# Design review: a minibinder against ribosomal protein uL23

The target is large ribosomal subunit protein uL23 from Fritillaria agrestis: MAPPAKVAKKPDGKAQALKVAKAVKSGVSTLQKKAKKIRTSVTFHRPKTLKKDRNPKYPRISAPPRNKLDHYQILKYPLTTESAMKKIEDNNTLVFIVDIRADKKKIKAAVKKMYDIQTKKVNTLIRPDGTKKAYVRLTPDYDALDIANKIGII

The starting design is a 77-residue, three-helix minibinder: GHRKRARIRFLYNFARFLRKRVRAMLASGRGDRAILREILAQAEAFMRMLASGDVSDDEMEEIYQRGKEFRSIIRSQ

Here is the predicted structure of the unmutated complex.
């Protein structure tokens, strides 16, 4: 399978190029999006919102404007269990219980806003009891233990 | 506020983690035994103070700072 991109271009005369472009352009603009290839490199992973988009978009979906999740509503409380202490000490990582609606991006922003820290990455999981736990790894510039102590004071 | 209990709980678990780490190091023969035994005794004392629930803010801060010193010593072993 050979990519055709090597096609010689550089036709001669610009008058010729102009004419060809004009003639093709009148129809081509509608064809331009014909081949939206589906690259299936692997499984798909789009959120399976079962609601199946019967109609393409739609506010239907979403209930009325919700009270948007602000930073205080996203981070419910930190865990200070012994296993969480191990994460703090060994991996420079804080463990929080967060709102189940929060995604990693919102959690990262909430932590930055509430505690003024930089995070390296956030991993989440949902516990069997239906709560979401977030592992927030800090950049090396911050000591997770000191931040955890501040959180326990505030 | 009512965050005193949260801080007590945090410090208790911090001391318990230090105790666990020191016990593991003593069992494996790693580190200076005399230093580790002293840290172990202090971690246990902190746990008793915190378990009483009757700890001032100054005492909690002292426990935290001493725990950080112990953490640093443990890491250097």
């Amino acid at each position: 399978m050979a990519p055709p991109a090597k096609v010689a271009k550089k036709p001669d005369g610009k008058a010729q190029a102009l004419k060809v472009a004009k003639a093709v352009k009148s129809g081509v603009s509608t064809l331009q999006k014909k081949a939206k290839k589906i690259r299936t490199s692997v499984t798909f992973h789009r959120p399976k919102t079962l609601k199946k988009d019967r109609n393409p978009k739609y506010p239907r979906i979403s209930a009325p404007p919700r009270n948007k999740l602000d930073h205080y509503q996203i981070l419910k409380y930190p865990l200070t269990t012994e296993s969480a202490m191990k994460k703090i000490e060994d991996n420079n990582t804080l463990v929080f219980i967060v709102d189940i609606r929060a995604d990693k991006k919102k959690i990262k922003a909430a932590v930055k806003k509430m505690y003024d820290i930089q995070t390296k990455k956030v991993n989440t999981l949902i516990r069997p009891d239906g709560t979401k736990k977030a592992y927030v790894r800090l950049t090396p510039d911050y000591d997770a233990l000191d931040i955890a102590n501040k959180i326990g004071i505030i | 506020g009512h965050r005193k209990r949260a801080r007590i709980r945090f410090l208790y678990n911090f001391a318990r983690f230090l105790r666990k780490r020191v016990r593991a190091m003593l069992a494996s023969g790693r580190g200076d035994r005399a230093i580790l035994r002293e840290i172990l005794a202090q971690a246990e004392a902190f746990m008793r103070m915190l378990a009483s629930g009757d700890v001032s803010d100054d005492e909690m801060e002292e426990i935290y700072q001493r725990g950080k010193e112990f953490r640093s010593i443990i890491r250097s072993q």

The site has a hydrophobic center (Met85, Leu145, Ala148), polar edges (Thr80, Asn149) and a mostly acidic rim (Glu82, Glu89, Asp90, Asp143, Asp146). Binder helices 1 and 3 meet it with aromatic and basic side chains. Unless marked otherwise, residues numbered 80 and above are the target's, and lower numbers are the binder's.

All structures and binding effects here are computed predictions, not experimental measurements. Each round mutates the incumbent, the best design so far, and is compared with it.

## The hydrophobic center

Round 1 makes R7Y, F10M and F17Y, and the modelled interaction gets much weaker. Tyr7 keeps the hydrogen bond to Asn149, but Met10 lacks phenylalanine's contact with Leu145, and Tyr17 leaves Met85 while bonding to Asp90. The salt bridges of Lys20 and Arg21 also disappear, so both packing and charge pairing may suffer.

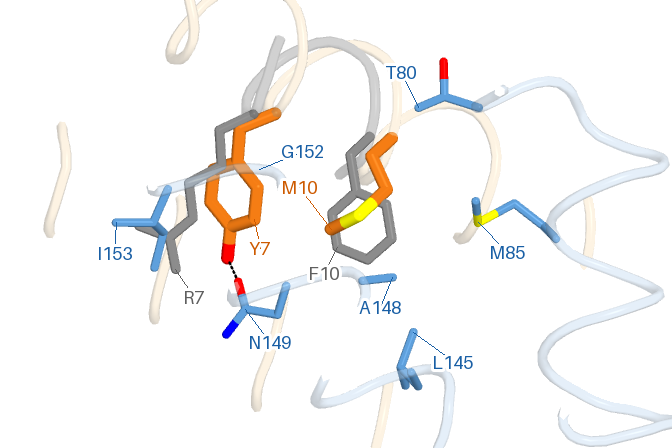
F10M and R7Y near target Met85, Leu145 and Asn149, with old side chains gray, new ones orange and target residues blue. These views use one predicted model apiece and draw its polar contacts as dashes; only those that persist from model to model count as bonds in the text.

Round 2, with F10M, M49R, Y64F and Q65R, scores below the incumbent. Met10 gives up Met85, Leu145 and Asn149, while Phe64, lacking a hydroxyl, loses hydrogen bonds to Leu145 and Asp146. Positions 49 and 65 lie off the interface, making these losses the likelier cause.

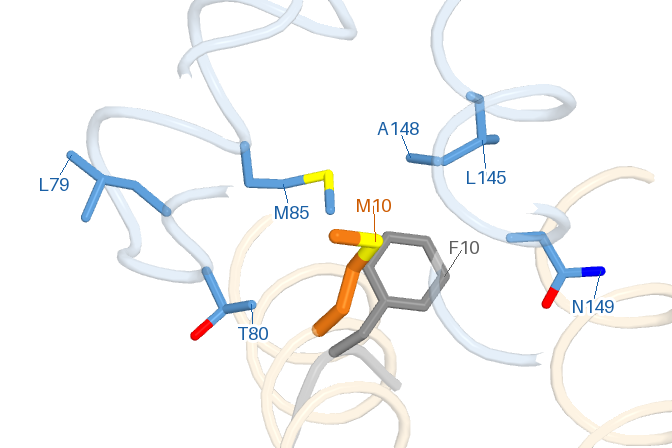
F10M among target Thr80, Met85, Leu145 and Ala148.

Round 3 combines R7Y, R16A and F46L and is a much poorer predicted binder. Alanine cannot retain Arg16's salt bridge to Glu82, and Phe46 in helix 2 has no steady target contact to lose. The mutant's placement is too uncertain to explain further.

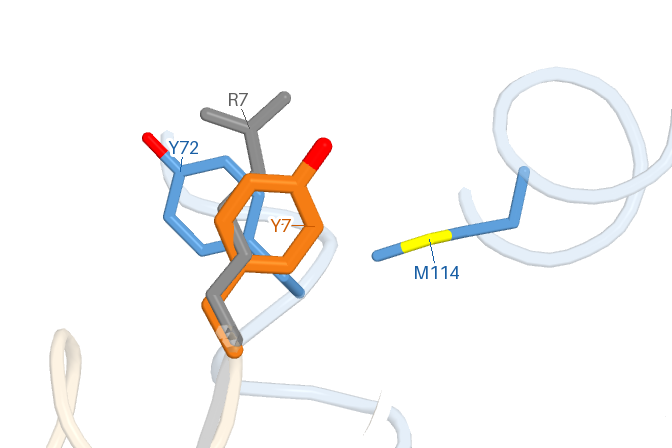
R7Y with target Tyr72 and Met114, the old binder overlaid on the new pose.

In round 4, F14R, R21K, E61N and Y64S are computed to be strongly unfavorable. No reliable binding arrangement emerges. In the incumbent, Phe14 and Tyr64 both cover Leu145, so a charged residue and a small polar one plausibly suit that surface poorly.

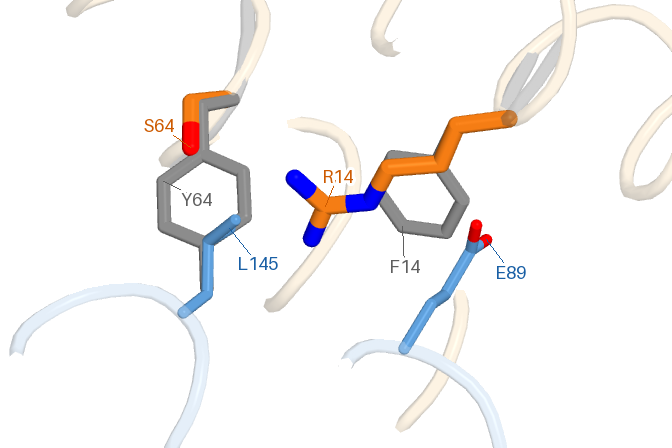
Y64S and F14R with target Glu89 and Leu145, the old binder overlaid on the new pose.

## Along the acidic rim

Round 5 introduces R3Q, F14M and R71N, which together are expected to hurt badly. The new contacts cannot be trusted, but short, neutral asparagine could not reproduce Arg71's salt bridges to Glu89 and Asp143. Arg3's hold on Ile154 and Phe14's central packing are also at stake.

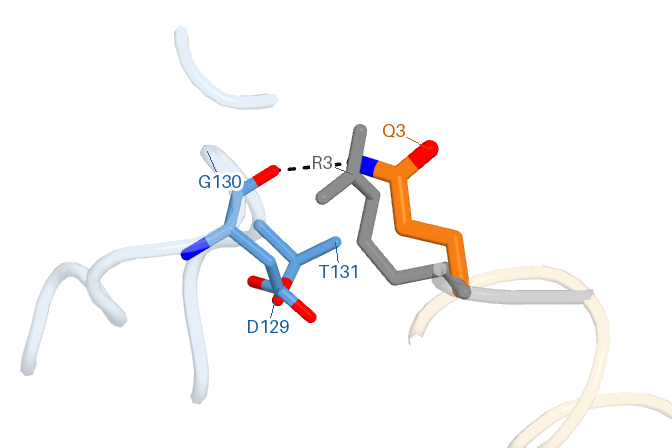
R3Q with target Asp129, Gly130 and Thr131, the old binder overlaid on the new pose.

Round 6 tries R7Y, F17Y and Q42E and scores far below the incumbent. Both tyrosines preserve their predecessors' contacts, and Tyr17 adds a hydrogen bond to Asp90. The cost may lie elsewhere, as Arg3 shifts from Ile154 to Ile153 and Phe10 loses Leu145.

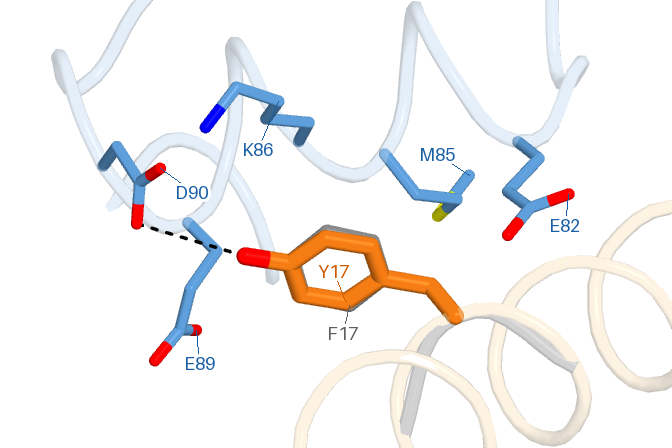
F17Y with target Met85, Glu89 and Asp90, the old binder overlaid on the new pose.

With R9E, F17Y, K20R and Y64F in round 7, predicted binding is about unchanged, and the starting design stays. Tyr17 bonds to Asp90, but Arg21 loses its salt bridge there. Arg20 keeps the pairing with Glu82 yet sits near the positive Lys86, and Phe64 sheds tyrosine's hydrogen bonds. Gains and losses may cancel.

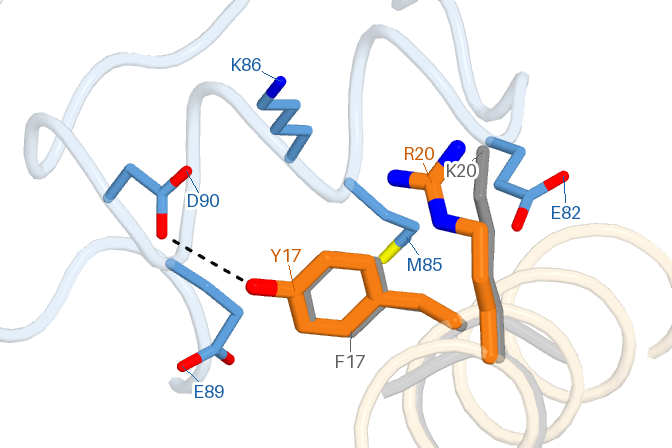
F17Y and K20R beside target Glu82, Lys86 and Asp90.

## Where the center meets its polar borders

Round 8 makes R9E, F14Y and Y64F, giving a better predicted binder that becomes the incumbent. Tyr14 still lies against Met85 and Leu145, and its hydroxyl reaches Glu89, a natural fit for a boundary between nonpolar and charged surface. Glu9 hydrogen-bonds to Thr80, which Arg9 only grazes, and Phe64 retains packing without hydrogen bonds. Round 7 shares R9E and Y64F, which points toward Tyr14 without isolating it.

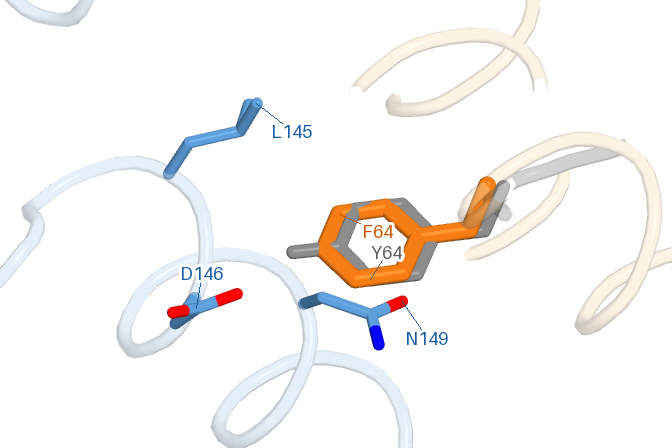
Y64F against target Leu145, Asp146 and Asn149.

In round 9, Y14F, S28A and A43L make the modelled interaction weaker. Phe14 keeps Leu145 but loses Met85 and the bond to Glu89. The other mutations make no steady target contact, which supports a role for the hydroxyl, though effects on the fold remain possible.

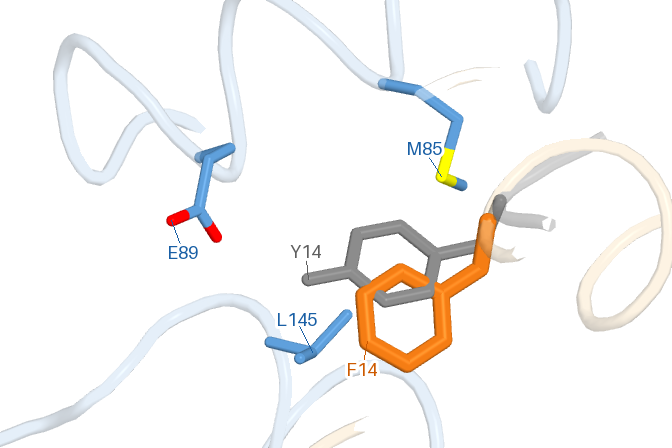
Y14F beside target Met85, Glu89 and Leu145.

Round 10 brings R3L, F10W, N13Y and Y14W, a set computed to be highly unfavorable. Both tryptophans reach the center, and Trp14 still bonds to Glu89. However, Leu3 lets go of the target's C-terminus, and positions 9 and 13 lose their hydrogen bonds to Thr80. The larger rings may displace these polar anchors.

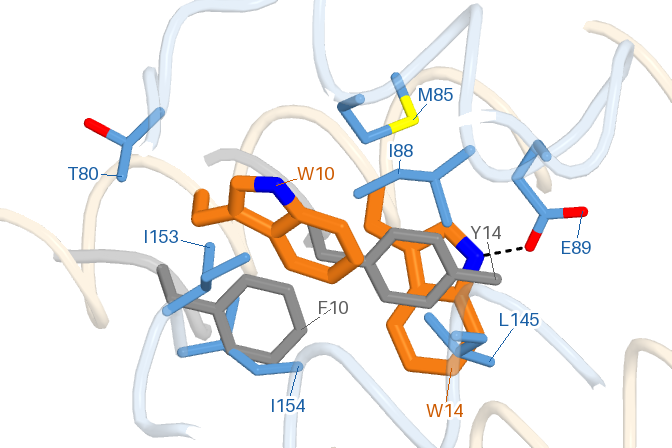
F10W and Y14W among target Met85, Ile88, Glu89 and Leu145.

Round 11, with R7Y, F10M and R16A, scores above the incumbent, and all three mutations carry forward. Tyr7 keeps the Asn149 hydrogen bond and rests on Asn149 and Gly152 instead of Ile153. Met10 holds Met85 and Ala148, exchanging Leu145 and Asn149 for Thr80. Arg16 only brushes Glu82 by now, so removing it probably costs little. Each mutation appears in earlier losing sets, suggesting a dependence on context that the contacts do not fully explain.

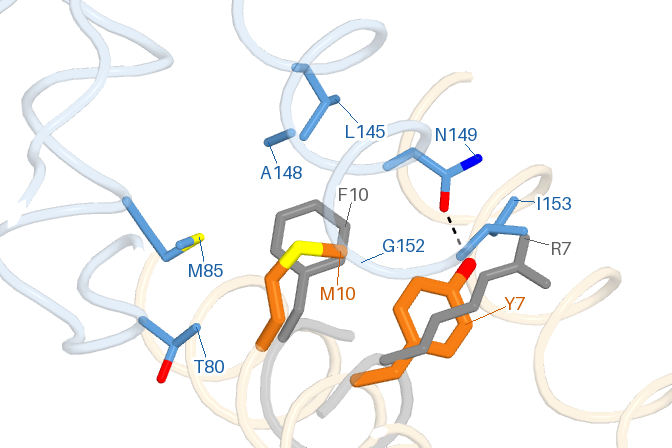
F10M and R7Y near target Thr80, Met85, Asn149 and Gly152.

## The target helix from Glu82 to Asp90

Round 12 applies F17Y, R30Q and E44R, yielding a much poorer predicted binder. Tyr17 retains phenylalanine's packing and adds the Asp90 hydrogen bond, while loop position 30 and helix 2 position 44 stay off the target. Arg3 loses a backbone bond to Ile154, but the contacts hardly account for so large a drop.

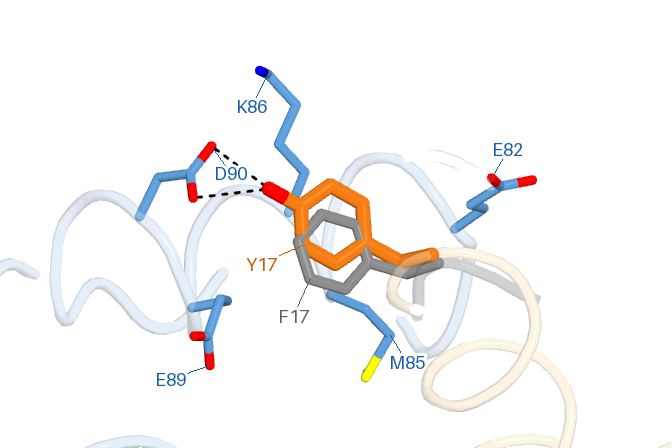
F17Y against target Met85, Lys86, Glu89 and Asp90.

Round 13 applies G1S, A15Y, F17Y and K20R, and the modelled interaction gets stronger, making this the incumbent. Tyr17 trades Met85 for packing and hydrogen bonding with Asp90. Arg20 forms a salt bridge to Glu82, which Lys20 scarcely reaches, and Arg21 gains one to Glu89. Ser1 and Tyr15 have no lasting target contact. Fuller pairing with the acidic rim is a plausible reason, though no single mutation can take the credit.

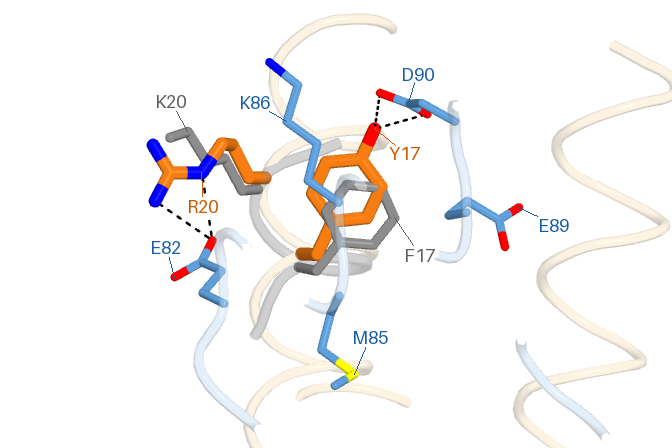
F17Y and K20R along target Glu82, Glu89 and Asp90.

## Around Met85 and Glu89

In round 14, M10F, Y14L and F64Y are expected to hurt considerably. Phe10 regains Leu145 and Asn149, and Tyr64 bonds to Asp146. Leu14 touches the same residues as tyrosine but cannot hydrogen-bond to Glu89, and Glu9 loses Thr80. These losses may outweigh the added contacts.

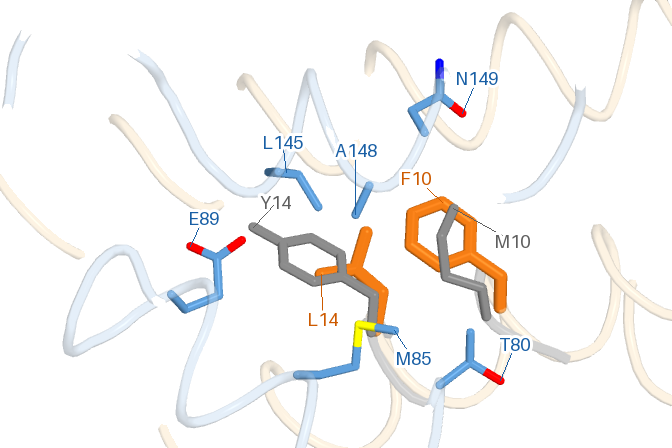
M10F and Y14L among target Met85, Glu89 and Leu145.

Round 15 tests Y7Q, E9H and Y14I and scores below the incumbent. His9 preserves the contacts with Thr80, whereas Gln7 leaves Asn149 for Gly152, and Ile14 keeps the center but loses Glu89. Removing the two tyrosines seems the likelier cost.

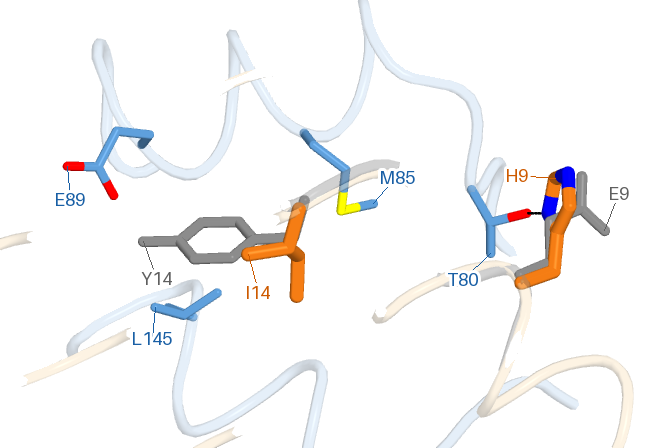
Y14I and E9H near target Thr80, Met85 and Glu89.

With E9A, Y14L, Y17F and F64Y in round 16, the modelled interaction becomes far weaker. Positions 9, 14 and 17 lose their hydrogen bonds to Thr80, Glu89 and Asp90, respectively. Much of the packing survives and Tyr64 bonds to Asp146, apparently without compensating.

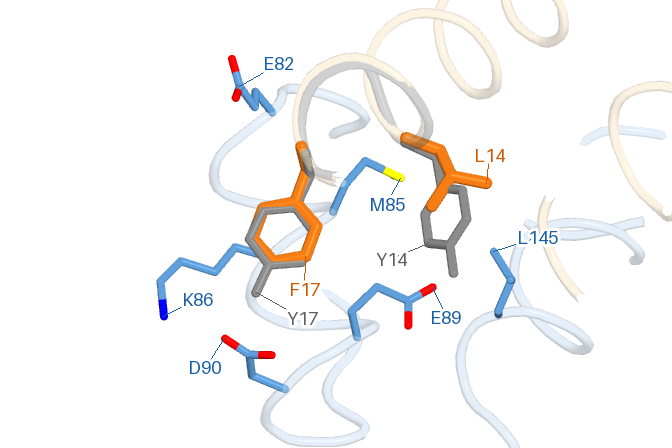
Y17F and Y14L beside target Met85, Glu89 and Asp90.

Round 17 makes Y14F, Y17F and F64Y, computed to be strongly unfavorable. The rings remain and only hydroxyls change: bonds to Glu89 and Asp90 vanish as one to Asp146 appears. Glu9 also loses Thr80, and Arg21 loses Glu89. Hydroxyls seem more useful on helix 1 than at position 64.

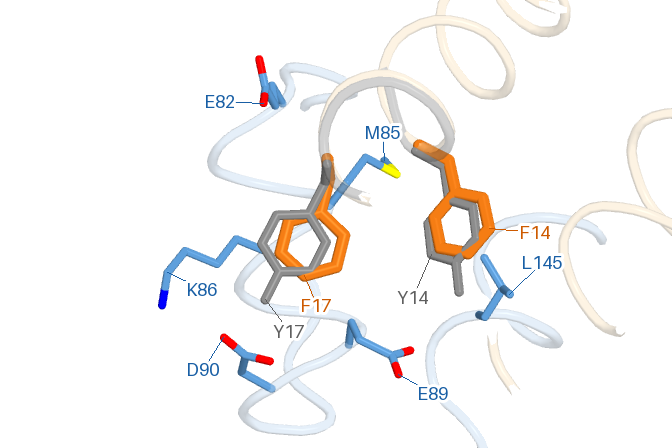
Y17F and Y14F beside target Glu89, Asp90 and Leu145.

## The whole interface

The best design comes from round 13 and is a far better predicted binder than the start, with a confidently modelled interface. It carries G1S, R7Y, R9E, F10M, F14Y, A15Y, R16A, F17Y, K20R and Y64F.

Its sequence is: SHRKRAYIEMLYNYYAYLRRRVRAMLASGRGDRAILREILAQAEAFMRMLASGDVSDDEMEEIFQRGKEFRSIIRSQ

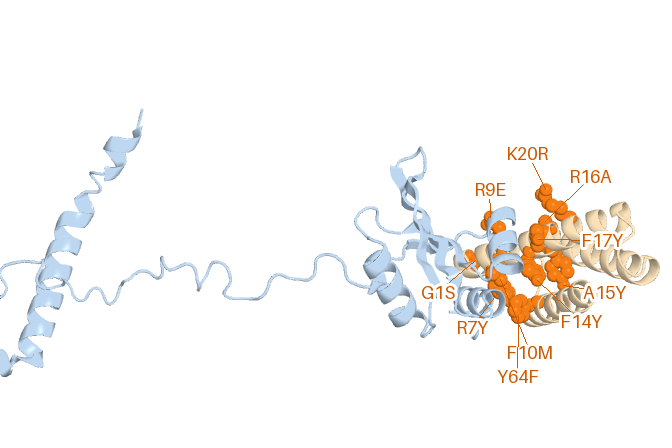
The final complex, with the target pale blue, the binder pale orange and side chains that differ from the start as orange spheres.

The predictions favor hydrophobic cover over Met85, Leu145 and Ala148, supplied by binder Met10, Tyr14 and Phe64. Tyrosine at 14 has the best support: it also bonds to Glu89, and every set that replaces it scores lower. At the edges, the preferred design uses hydrogen-bonding side chains, with Tyr7 meeting Asn149, Glu9 and Asn13 meeting Thr80, and Tyr17 meeting Asp90. Long basic residues (Arg20, Arg21, Lys68, Arg71 and Arg75) pair with the acidic rim.

Tyr7, Met10 and Tyr17 are favored only in certain combinations, so an added contact alone is a poor guide. The predictions argue against sets that crowd the center with tryptophans, put charge at 14 and serine at 64, remove Arg71, or strip the hydroxyls facing Glu89 and Asp90.